Client: The target is a HicB-family antitoxin from a type II toxin-antitoxin system in Chloroflexota.
Target sequence: MTKFEYPVVLEADDNETILATVPDVRGVHSFGEDEADAIDHAREALIVMFSAMMDDNEVIPAPSKVSRGGSVVSLPTLVASKLMIYNAMKEQGVTRSELARRLGGKNPTHITRLLNVLHQSRHDQIDEALAVLDQRITVDTKPKLSFVTSSKLGRAAPRAAMVQRPQPRYARSSMAATSAAASRTARKGSQADKAASAAMRRSGKGAKS
Starting binder sequence: MEEEEKEIIKELRKLHKAIKELKQTKDPEIRSELIKVALKLIKKIEKNVKKGKFSKRFKIMVYYNLNKFIVKFIFAILN

Modelled complex:
């Protein structure tokens, strides 16, 4: 079963900023105020990158195995389903034109929207596309991973985790090399993330290379 | 990661730190200096990305992060 959960490497600075990197997808970096914030931004960055790669007809890298206790970026359901369509087309050698024919002669704009991970397609259109690609989707859920890694275990009393907040994942040690900087307080995403994503989407083409 | 790419990531990190400090400082003189530093970094990052031989994917990533920081910068100025 293909999962769209990508390992993410978090690098804390002594100034409490977090750099997130998705090693499987070259060039995906993001920044956050804490680990959860950085992972949220990495998710958005990854979606933008996949949109660009799909526009260029590139193969989407499969996620690597996640190390025990490692952090991951999970894709939204709609994005994942569109990647499943795209990957099935790549694997089967089905072009966008051929997919349009299998769907009863849909116009190119329909196919473009279907394969646009930033477009809100109806789920029945997703199901139809998967069906003509001989794909059956199953759905499963997992508990969310803990984002709290206390590199300061035993320093001060752990910050009291609210039941509804992401549960702490404590590091093997607060001096561990994999997440060197001490974790900061977990924070929610900001409204700025939405505005920046929209701006990136509009301005991401035509750059000199 | 290529050396030129690492340098731009470092510049983005410096910009992030400058914006964070700007949000936390009330002293008008310190705020003025942080604003100048942030503007200089924004201009430098944009210039370096345009001049360099970077992949389309890397440029998209840089502009994604830079645009987020510009929005945060504007809010920090209004603080």
């Amino acid at each position: 079963m293909t999962k769209f959960e990508y390992p993410v490497v978090l690098e804390a600075d002594d100034n409490e900023t977090i750099l997130a990197t998705v090693p499987d997808v070259r060039g995906v970096h993001s920044f956050g105020e804490d680990e959860a914030d950085a992972i949220d931004h990495a998710r958005e960055a990854l979606i933008v990158m996949f949109s660009a790669m799909m526009d260029d007809n590139e193969v989407i890298p499969a996620p690597s195995k996640v190390s025990r206790g490692g952090s991951v970026v999970s894709l939204p359901t709609l994005v994942a389903s569109k990647l499943m369509i795209y990957n099935a087309m790549k694997e089967q050698g089905v072009t966008r034109s051929e997919l349009a024919r299998r769907l009863g002669g849909k116009n190119p704009t329909h196919i473009t929207r279907l394969l646009n991970v930033l477009h809100q397609s109806r789920h029945d259109q997703i199901d139809e596309a998967l069906a003509v690609l001989d794909q059956r989707i199953t759905v499963d859920t997992k508990p969310k991973l803990s984002f709290v890694t206390s590199s300061k275990l035993g320093r001060a009393a752990p910050r009291a985790a609210m039941v509804q907040r992401p549960q702490p994942r404590y590091a093997r040690s607060s001096m561990a090399a994999t997440s060197a900087a001490a974790s900061r307080t977990a924070r929610k995403g900001s409204q700025a993330d939405k505005a920046a994503s929209a701006a990136m989407r509009r301005s991401g083409k035509g750059a000199k290379s | 990661m290529e050396e030129e790419e690492k340098e731009i990531i470092k510049e983005l990190r410096k910009l992030h730190k400058a914006i964070k400090e700007l949000k936390q400082t009330k002293d008008p003189e310190i705020r003025s200096e942080l604003i100048k530093v942030a503007l200089k970094l924004i201009k430098k990052i944009e210039k370096n990305v345009k001049k360099g031989k970077f992949s389309k994917r890397f440029k998209i990533m840089v502009y994604y992060n830079l645009n987020k920081f510009i929005v945060k910068f504007i809010f920090a100025i209004l603080n």

Consultant: Every structure and every change in binding discussed here comes from a prediction model's calculation; none of it is measured in a lab.

Client: Start with Ile9Val, in the binder's first helix. How does that variant compare with the starting design?

Consultant: It is expected to bind about as well, so Ile9 stays. Ile9 lies against the target's Leu19 and His29, on neighbouring strands, and Val9 touches the same two residues. The likely reason for the tie is that one greasy side chain replaces another, only slightly smaller.

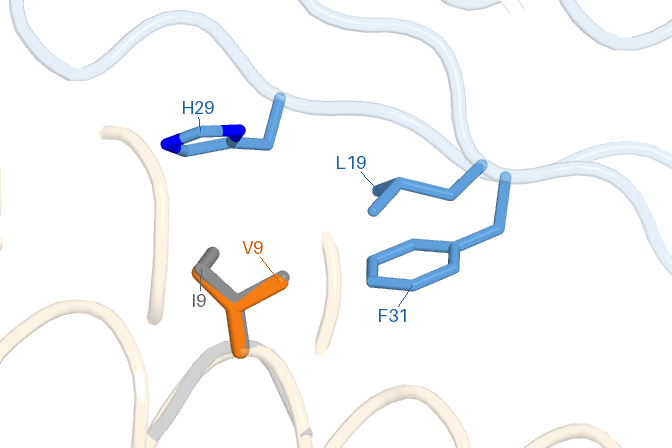
Close-up of Ile9Val, with the old side chain gray, the new one orange, and target residues Leu19, His29 and Phe31 blue. Throughout, dashed lines are the polar contacts of just the one model drawn; the description keeps to bonds found in a majority of the models.

Client: What about Ser55Ala, in the loop before the binder's third helix?

Consultant: This variant is expected to be a stronger binder, and Ala55 joins the baseline. The contacts say little about why. Ser55 has no lasting contact with the target, and Ala55 only grazes Arg26 in a target loop. The complex also shifts a little, so the gain can't be traced to one interaction.

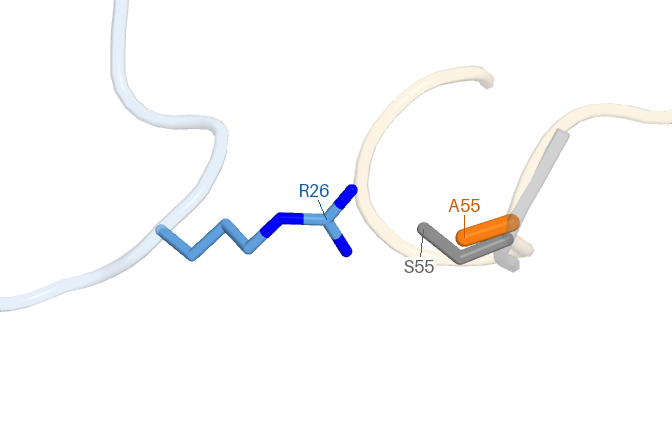
Close-up of Ser55Ala beside target residue Arg26.

Client: Now two replacements together: His16Phe in the first helix and Tyr64His in the third.

Consultant: The pair is predicted to strengthen binding, and both are carried forward. His16 touches the target's Thr17, Phe31 and Gly32 and hydrogen-bonds to Glu33. Phe16 gives up that bond but covers all four residues. Tyr64 loses a hydrogen bond to Glu44 on becoming His64, yet still rests on Glu44, Ala45 and Val48 of the target's helix. An aromatic ring at 16 probably suits Phe31, but the two replacements are never separated, so neither can claim the gain.

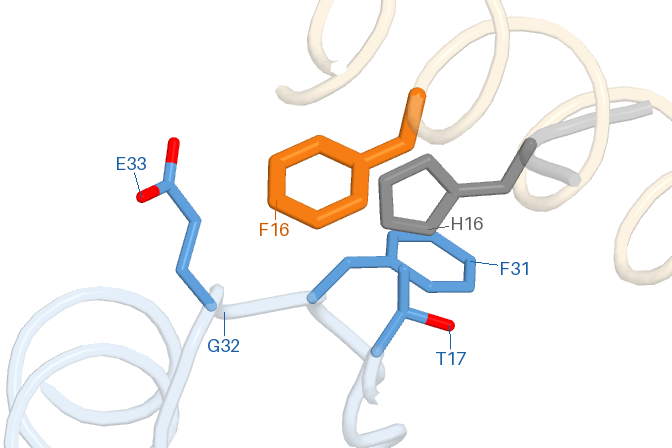
Close-up of His16Phe with target residues Thr17, Phe31, Gly32 and Glu33.

Client: Another pair: Arg13Ala in the first helix, Met61Gln in the third.

Consultant: Predicted affinity falls sharply, and the baseline keeps Arg13 and Met61. Arg13 forms a salt bridge with the target's Asp13 and hydrogen bonds with Glu11 and Thr17; Ala13 keeps only a touch on Phe31. Met61 lies against Gly27 and His29, whereas Gln61 reaches Val28, Ala45 and Met49 and hydrogen-bonds to the backbone of His29. Losing the charged side chain at 13 may well hurt beside acidic Asp13. Still, the whole binding pose changes, and the blame can't be divided between the two.

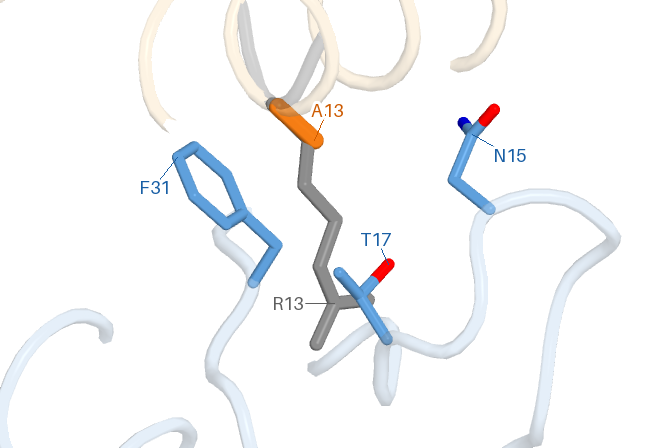
Close-up of Arg13Ala with target residues Asn15, Thr17 and Phe31.

Client: Lys72Leu, towards the end of the third helix?

Consultant: No real difference is predicted, so Lys72 remains. It makes only slight contact with the target's His41, and Leu72 has no lasting contact at all. With so little at stake on either side, a neutral result is unsurprising.

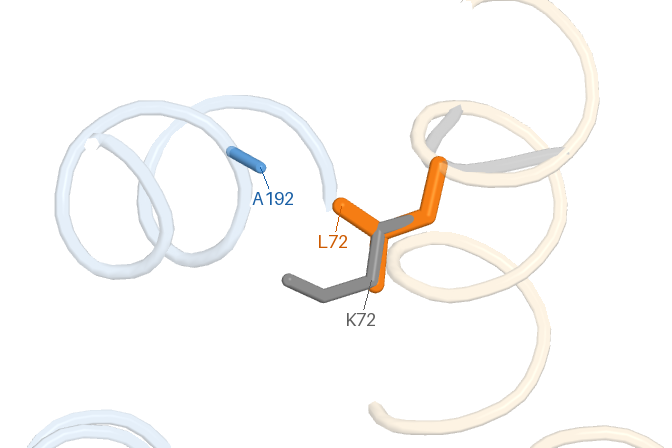
Close-up of Lys72Leu with target residue Ala192.

Client: Arg57Tyr, near the start of the third helix?

Consultant: The calculation favors it, and Tyr57 enters the baseline. Arg57 lies against Met49 and Met53 on the target's helix and forms a salt bridge with Glu58. Tyr57 gives up the charge pairing but touches Met49, Ala52, Met53 and Glu58, and hydrogen-bonds to Asp56. A plausible reading is that an aromatic ring with a hydroxyl suits a patch that mixes greasy and acidic residues. The gain comes even though the binder's Asn65 loses its contact with Ser30 in this model.

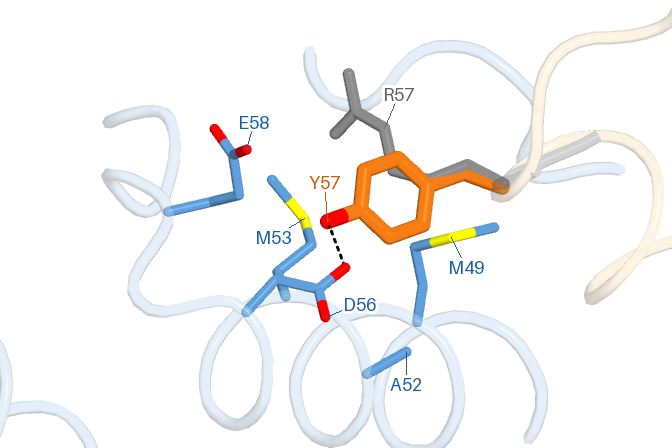
Close-up of Arg57Tyr with target residues Met49, Ala52, Met53, Asp56 and Glu58.

Client: And Ile74Val, further along that helix?

Consultant: Predicted binding is essentially unchanged, and Ile74 stays. Neither side chain has a lasting contact with the target, and the two are alike in character, which probably accounts for the tie.

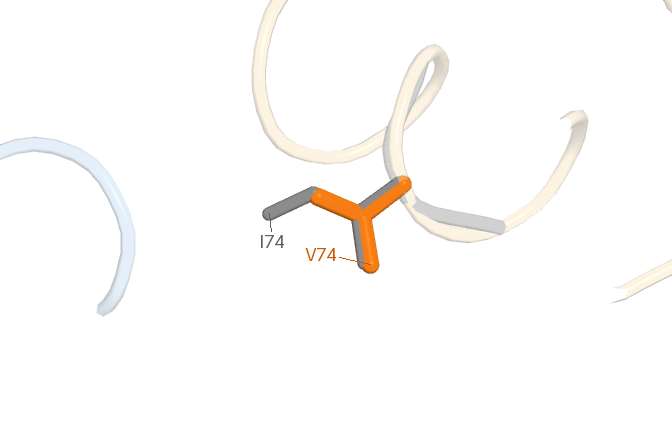
Close-up of Ile74Val, with no target residue near enough to be drawn.

Client: Back to position 13, with Arg13Trp, joined by Lys50Asp in the second helix.

Consultant: Together they are predicted to boost binding, and both are kept. Arg13 hydrogen-bonds with Glu11 and Thr17 and lies against Asp13 and Phe31. Trp13 keeps a hydrogen bond to Thr17 and spreads over Glu11, Ala12, Asp13, Thr17, Ile18, Leu19 and Phe31. Position 50 has no lasting target contact before or after. The large aromatic surface of Trp13 is a likely contributor, but Lys50Asp isn't tested alone, so its share is unknown.

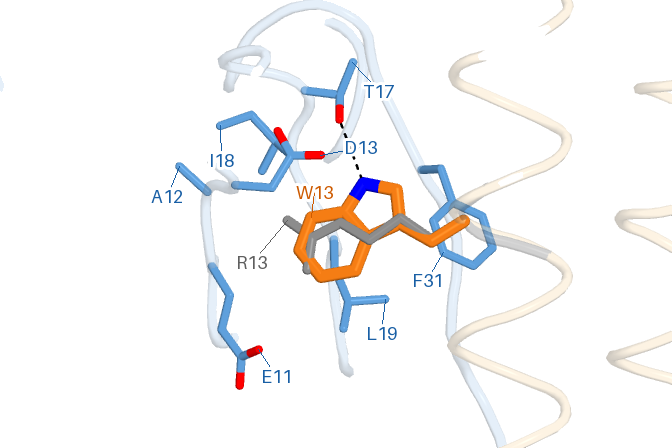
Close-up of Arg13Trp with target residues Glu11, Ala12, Asp13, Thr17, Ile18, Leu19 and Phe31.

Client: Glu5Tyr, near the start of the first helix?

Consultant: That variant is expected to be a weaker binder, so Glu5 is retained. Glu5 forms a salt bridge with the target's Arg26, while Tyr5 finds no lasting contact. Losing a negative charge opposite a positive one is the likely cost. Nearby, Met1 also loses its contact with His29, and Ile9 its contact with Phe31.

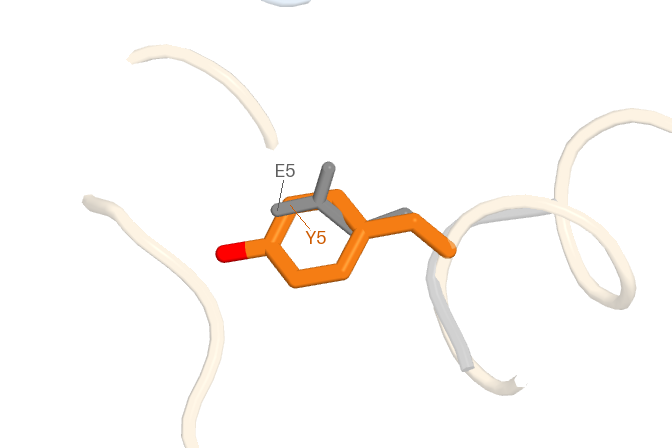
Close-up of Glu5Tyr, with no target residue near enough to be drawn.

Client: Asn67Ala, in the third helix?

Consultant: It is predicted to make no meaningful difference, and Asn67 stays. Neither residue has a lasting contact with the target. Small changes elsewhere, with Lys68 gaining His41 and His64 losing Val48, come with no net effect.

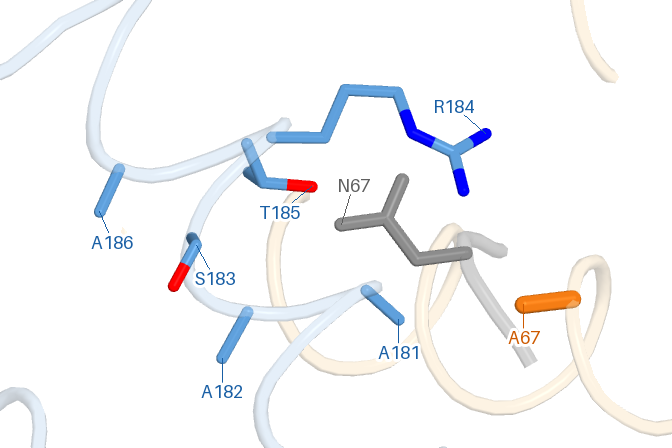
Close-up of Asn67Ala with target residues Ala181 to Ala186.

Client: Next, Tyr63Arg with Asn65Tyr, both in the third helix.

Consultant: This pair is strongly disfavored by the calculation, and neither replacement is adopted. Asn65 hydrogen-bonds to Ser30 and to the backbone of His29, and lies against Phe31. Tyr65 trades all of that for contact with Ala45. Position 63 has no lasting target contact either way. The lost hydrogen bonds are a reasonable suspect, though this variant alone can't clear Tyr63Arg.

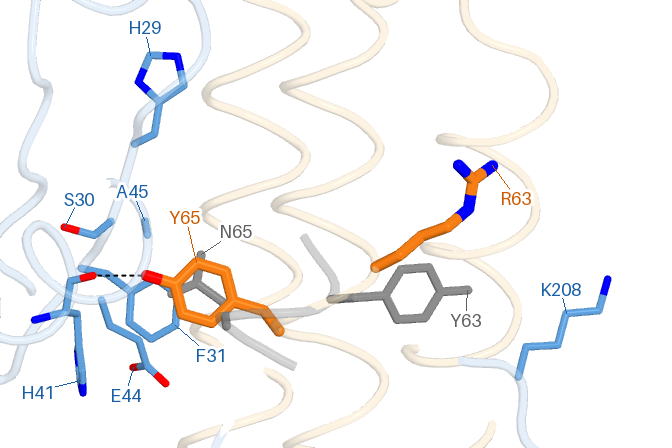
Close-up of Tyr63Arg and Asn65Tyr with target residues including His29, Ser30, Phe31 and Ala45.

Client: What if position 65 becomes smaller instead: Asn65Ser, together with Ile70Glu?

Consultant: Binding is predicted to weaken greatly, and the baseline is unchanged. Ser65 keeps none of Asn65's contacts with His29, Ser30 and Phe31. Position 70 has no lasting target contact in either version. Losing the hydrogen bonds at 65 again fits the result, but the pose changes as a whole and Ile70Glu may share the blame.

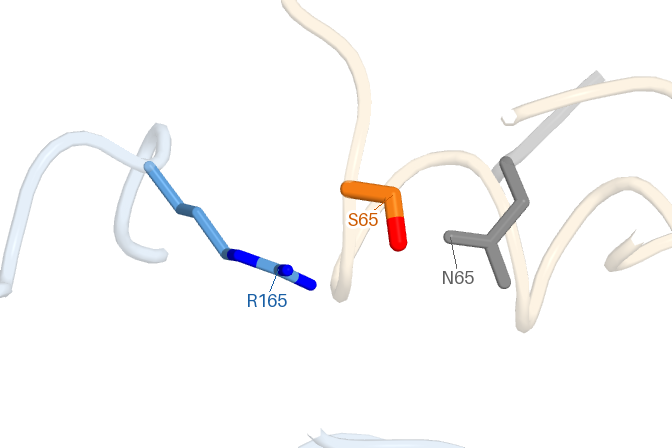
Close-up of Asn65Ser with target residue Arg165.

Client: Glu5Thr, paired with Leu39Lys in the second helix?

Consultant: Predicted affinity falls steeply, so both original residues remain. Thr5, uncharged like Tyr5 before it, loses the salt bridge to Arg26. Leu39 and Lys39 both lack lasting target contacts. The missing charge at 5 probably matters, but the effect of Leu39Lys can't be separated from it.

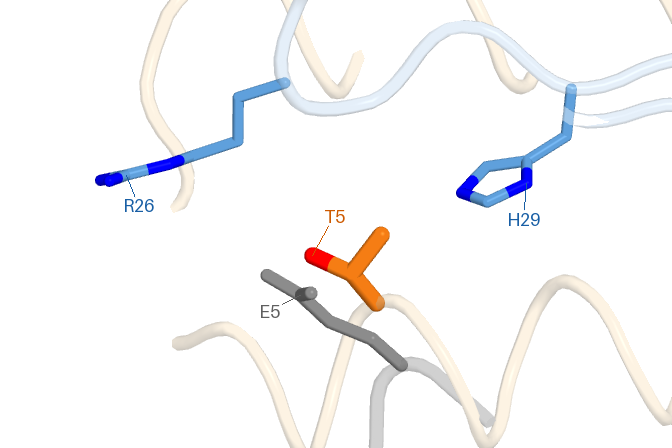
Close-up of Glu5Thr with target residues Arg26 and His29.

Client: Met61His, this time on its own?

Consultant: Taken alone, it is predicted to diminish binding severely, and Met61 stays. On paper His61 looks well connected: it still touches Gly27, Val28 and His29, adds Met49, and hydrogen-bonds to the backbone of Gly27 and His29. More contacts don't mean a better prediction here. Perhaps this spot prefers a greasy side chain to a polar one, which would also fit the earlier pair containing Met61Gln.

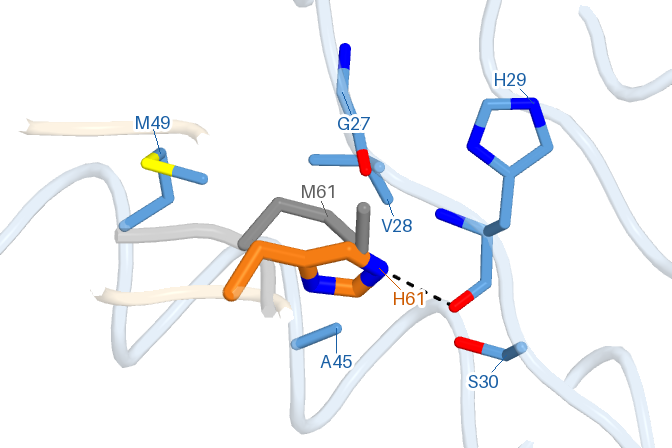
Close-up of Met61His with target residues Gly27, Val28, His29, Ser30, Ala45 and Met49.

Client: And Asn65Tyr without a partner?

Consultant: Even alone, it is expected to be a far weaker binder, so Asn65 is kept. Tyr65 touches His29, Ser30, Phe31 and Ala45 and hydrogen-bonds to the backbone of His41, but Asn65's bonds to His29 and Ser30 are gone. The extra aromatic surface apparently doesn't make up for them.

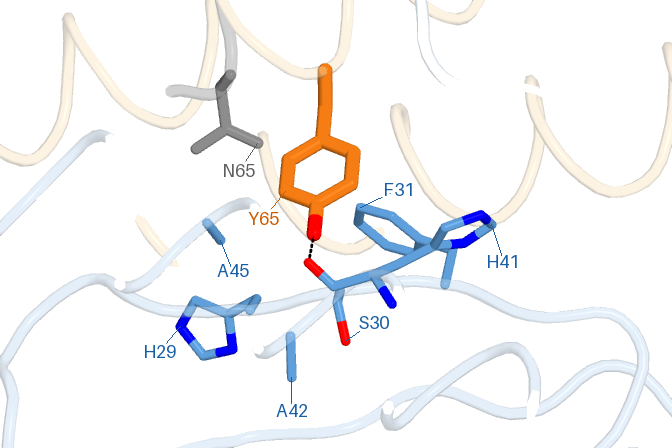
Close-up of Asn65Tyr with target residues His29, Ser30, Phe31, His41, Ala42 and Ala45.

Client: Asn65Thr, alongside Phe58Tyr in the same helix?

Consultant: The calculation disfavors this pair too, though less severely, and the baseline stands. Thr65 still touches Phe31 but makes neither of Asn65's hydrogen bonds. Tyr58 gains contact with Gly27, where Phe58 has no lasting contact. The loss at 65 is the likelier cause, but the two aren't tested apart.

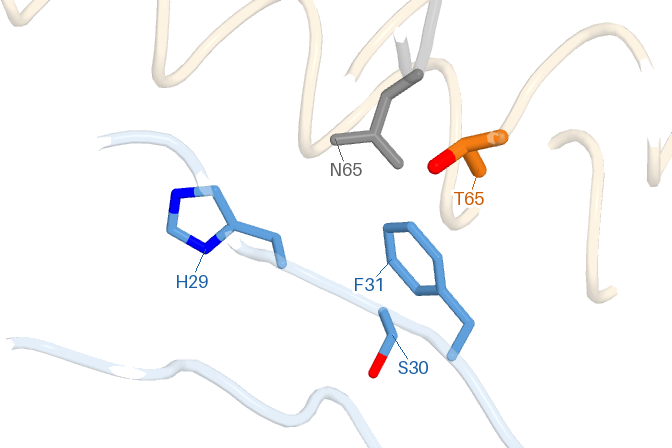
Close-up of Asn65Thr with target residues His29, Ser30 and Phe31.

Client: Which design comes out best, then?

Consultant: The baseline carrying Trp13, Phe16, Asp50, Ala55, Tyr57 and His64, which is predicted to bind far more strongly than the starting design.
Best design sequence: MEEEEKEIIKELWKLFKAIKELKQTKDPEIRSELIKVALKLIKKIEKNVDKGKFAKYFKIMVYHNLNKFIVKFIFAILN

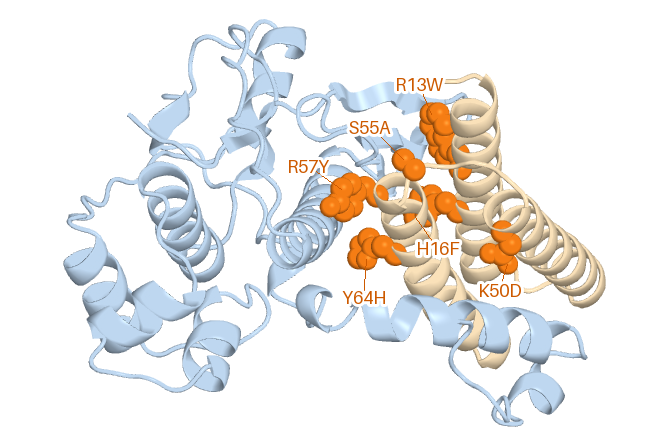
The whole final complex, with the target pale blue, the binder pale orange, and the side chains that differ from the start shown as orange spheres.

Client: So what does this target want from a binder?

Consultant: The predictions favor two helices doing different jobs. On the first, large aromatics at 13 and 16 cover the strand surface around Thr17 and Phe31, though each arrives with a partner and the credit stays shared. Position 9 wants a greasy side chain, and Ile or Val will do. Position 5 wants a negative charge for Arg26; both uncharged replacements lose out.

On the third helix, Tyr57 suits the patch of Met49, Met53 and Asp56, a gain seen without any partner. Position 65 wants Asn, with its hydrogen bonds to His29 and Ser30: Tyr fails even alone, and Ser and Thr fail in pairs. Position 61 favors greasy Met, and His is costly there despite its added hydrogen bonds.

What to avoid, then, is giving up Glu5 or Asn65, or putting a polar side chain at 61. Positions 67, 72 and 74 tolerate the replacements tried, so they offer little to gain or lose. The binder's lysines at 17, 20, 23, 56 and 68 face acidic target residues in the final model, which makes sense by charge, but no replacement tests them.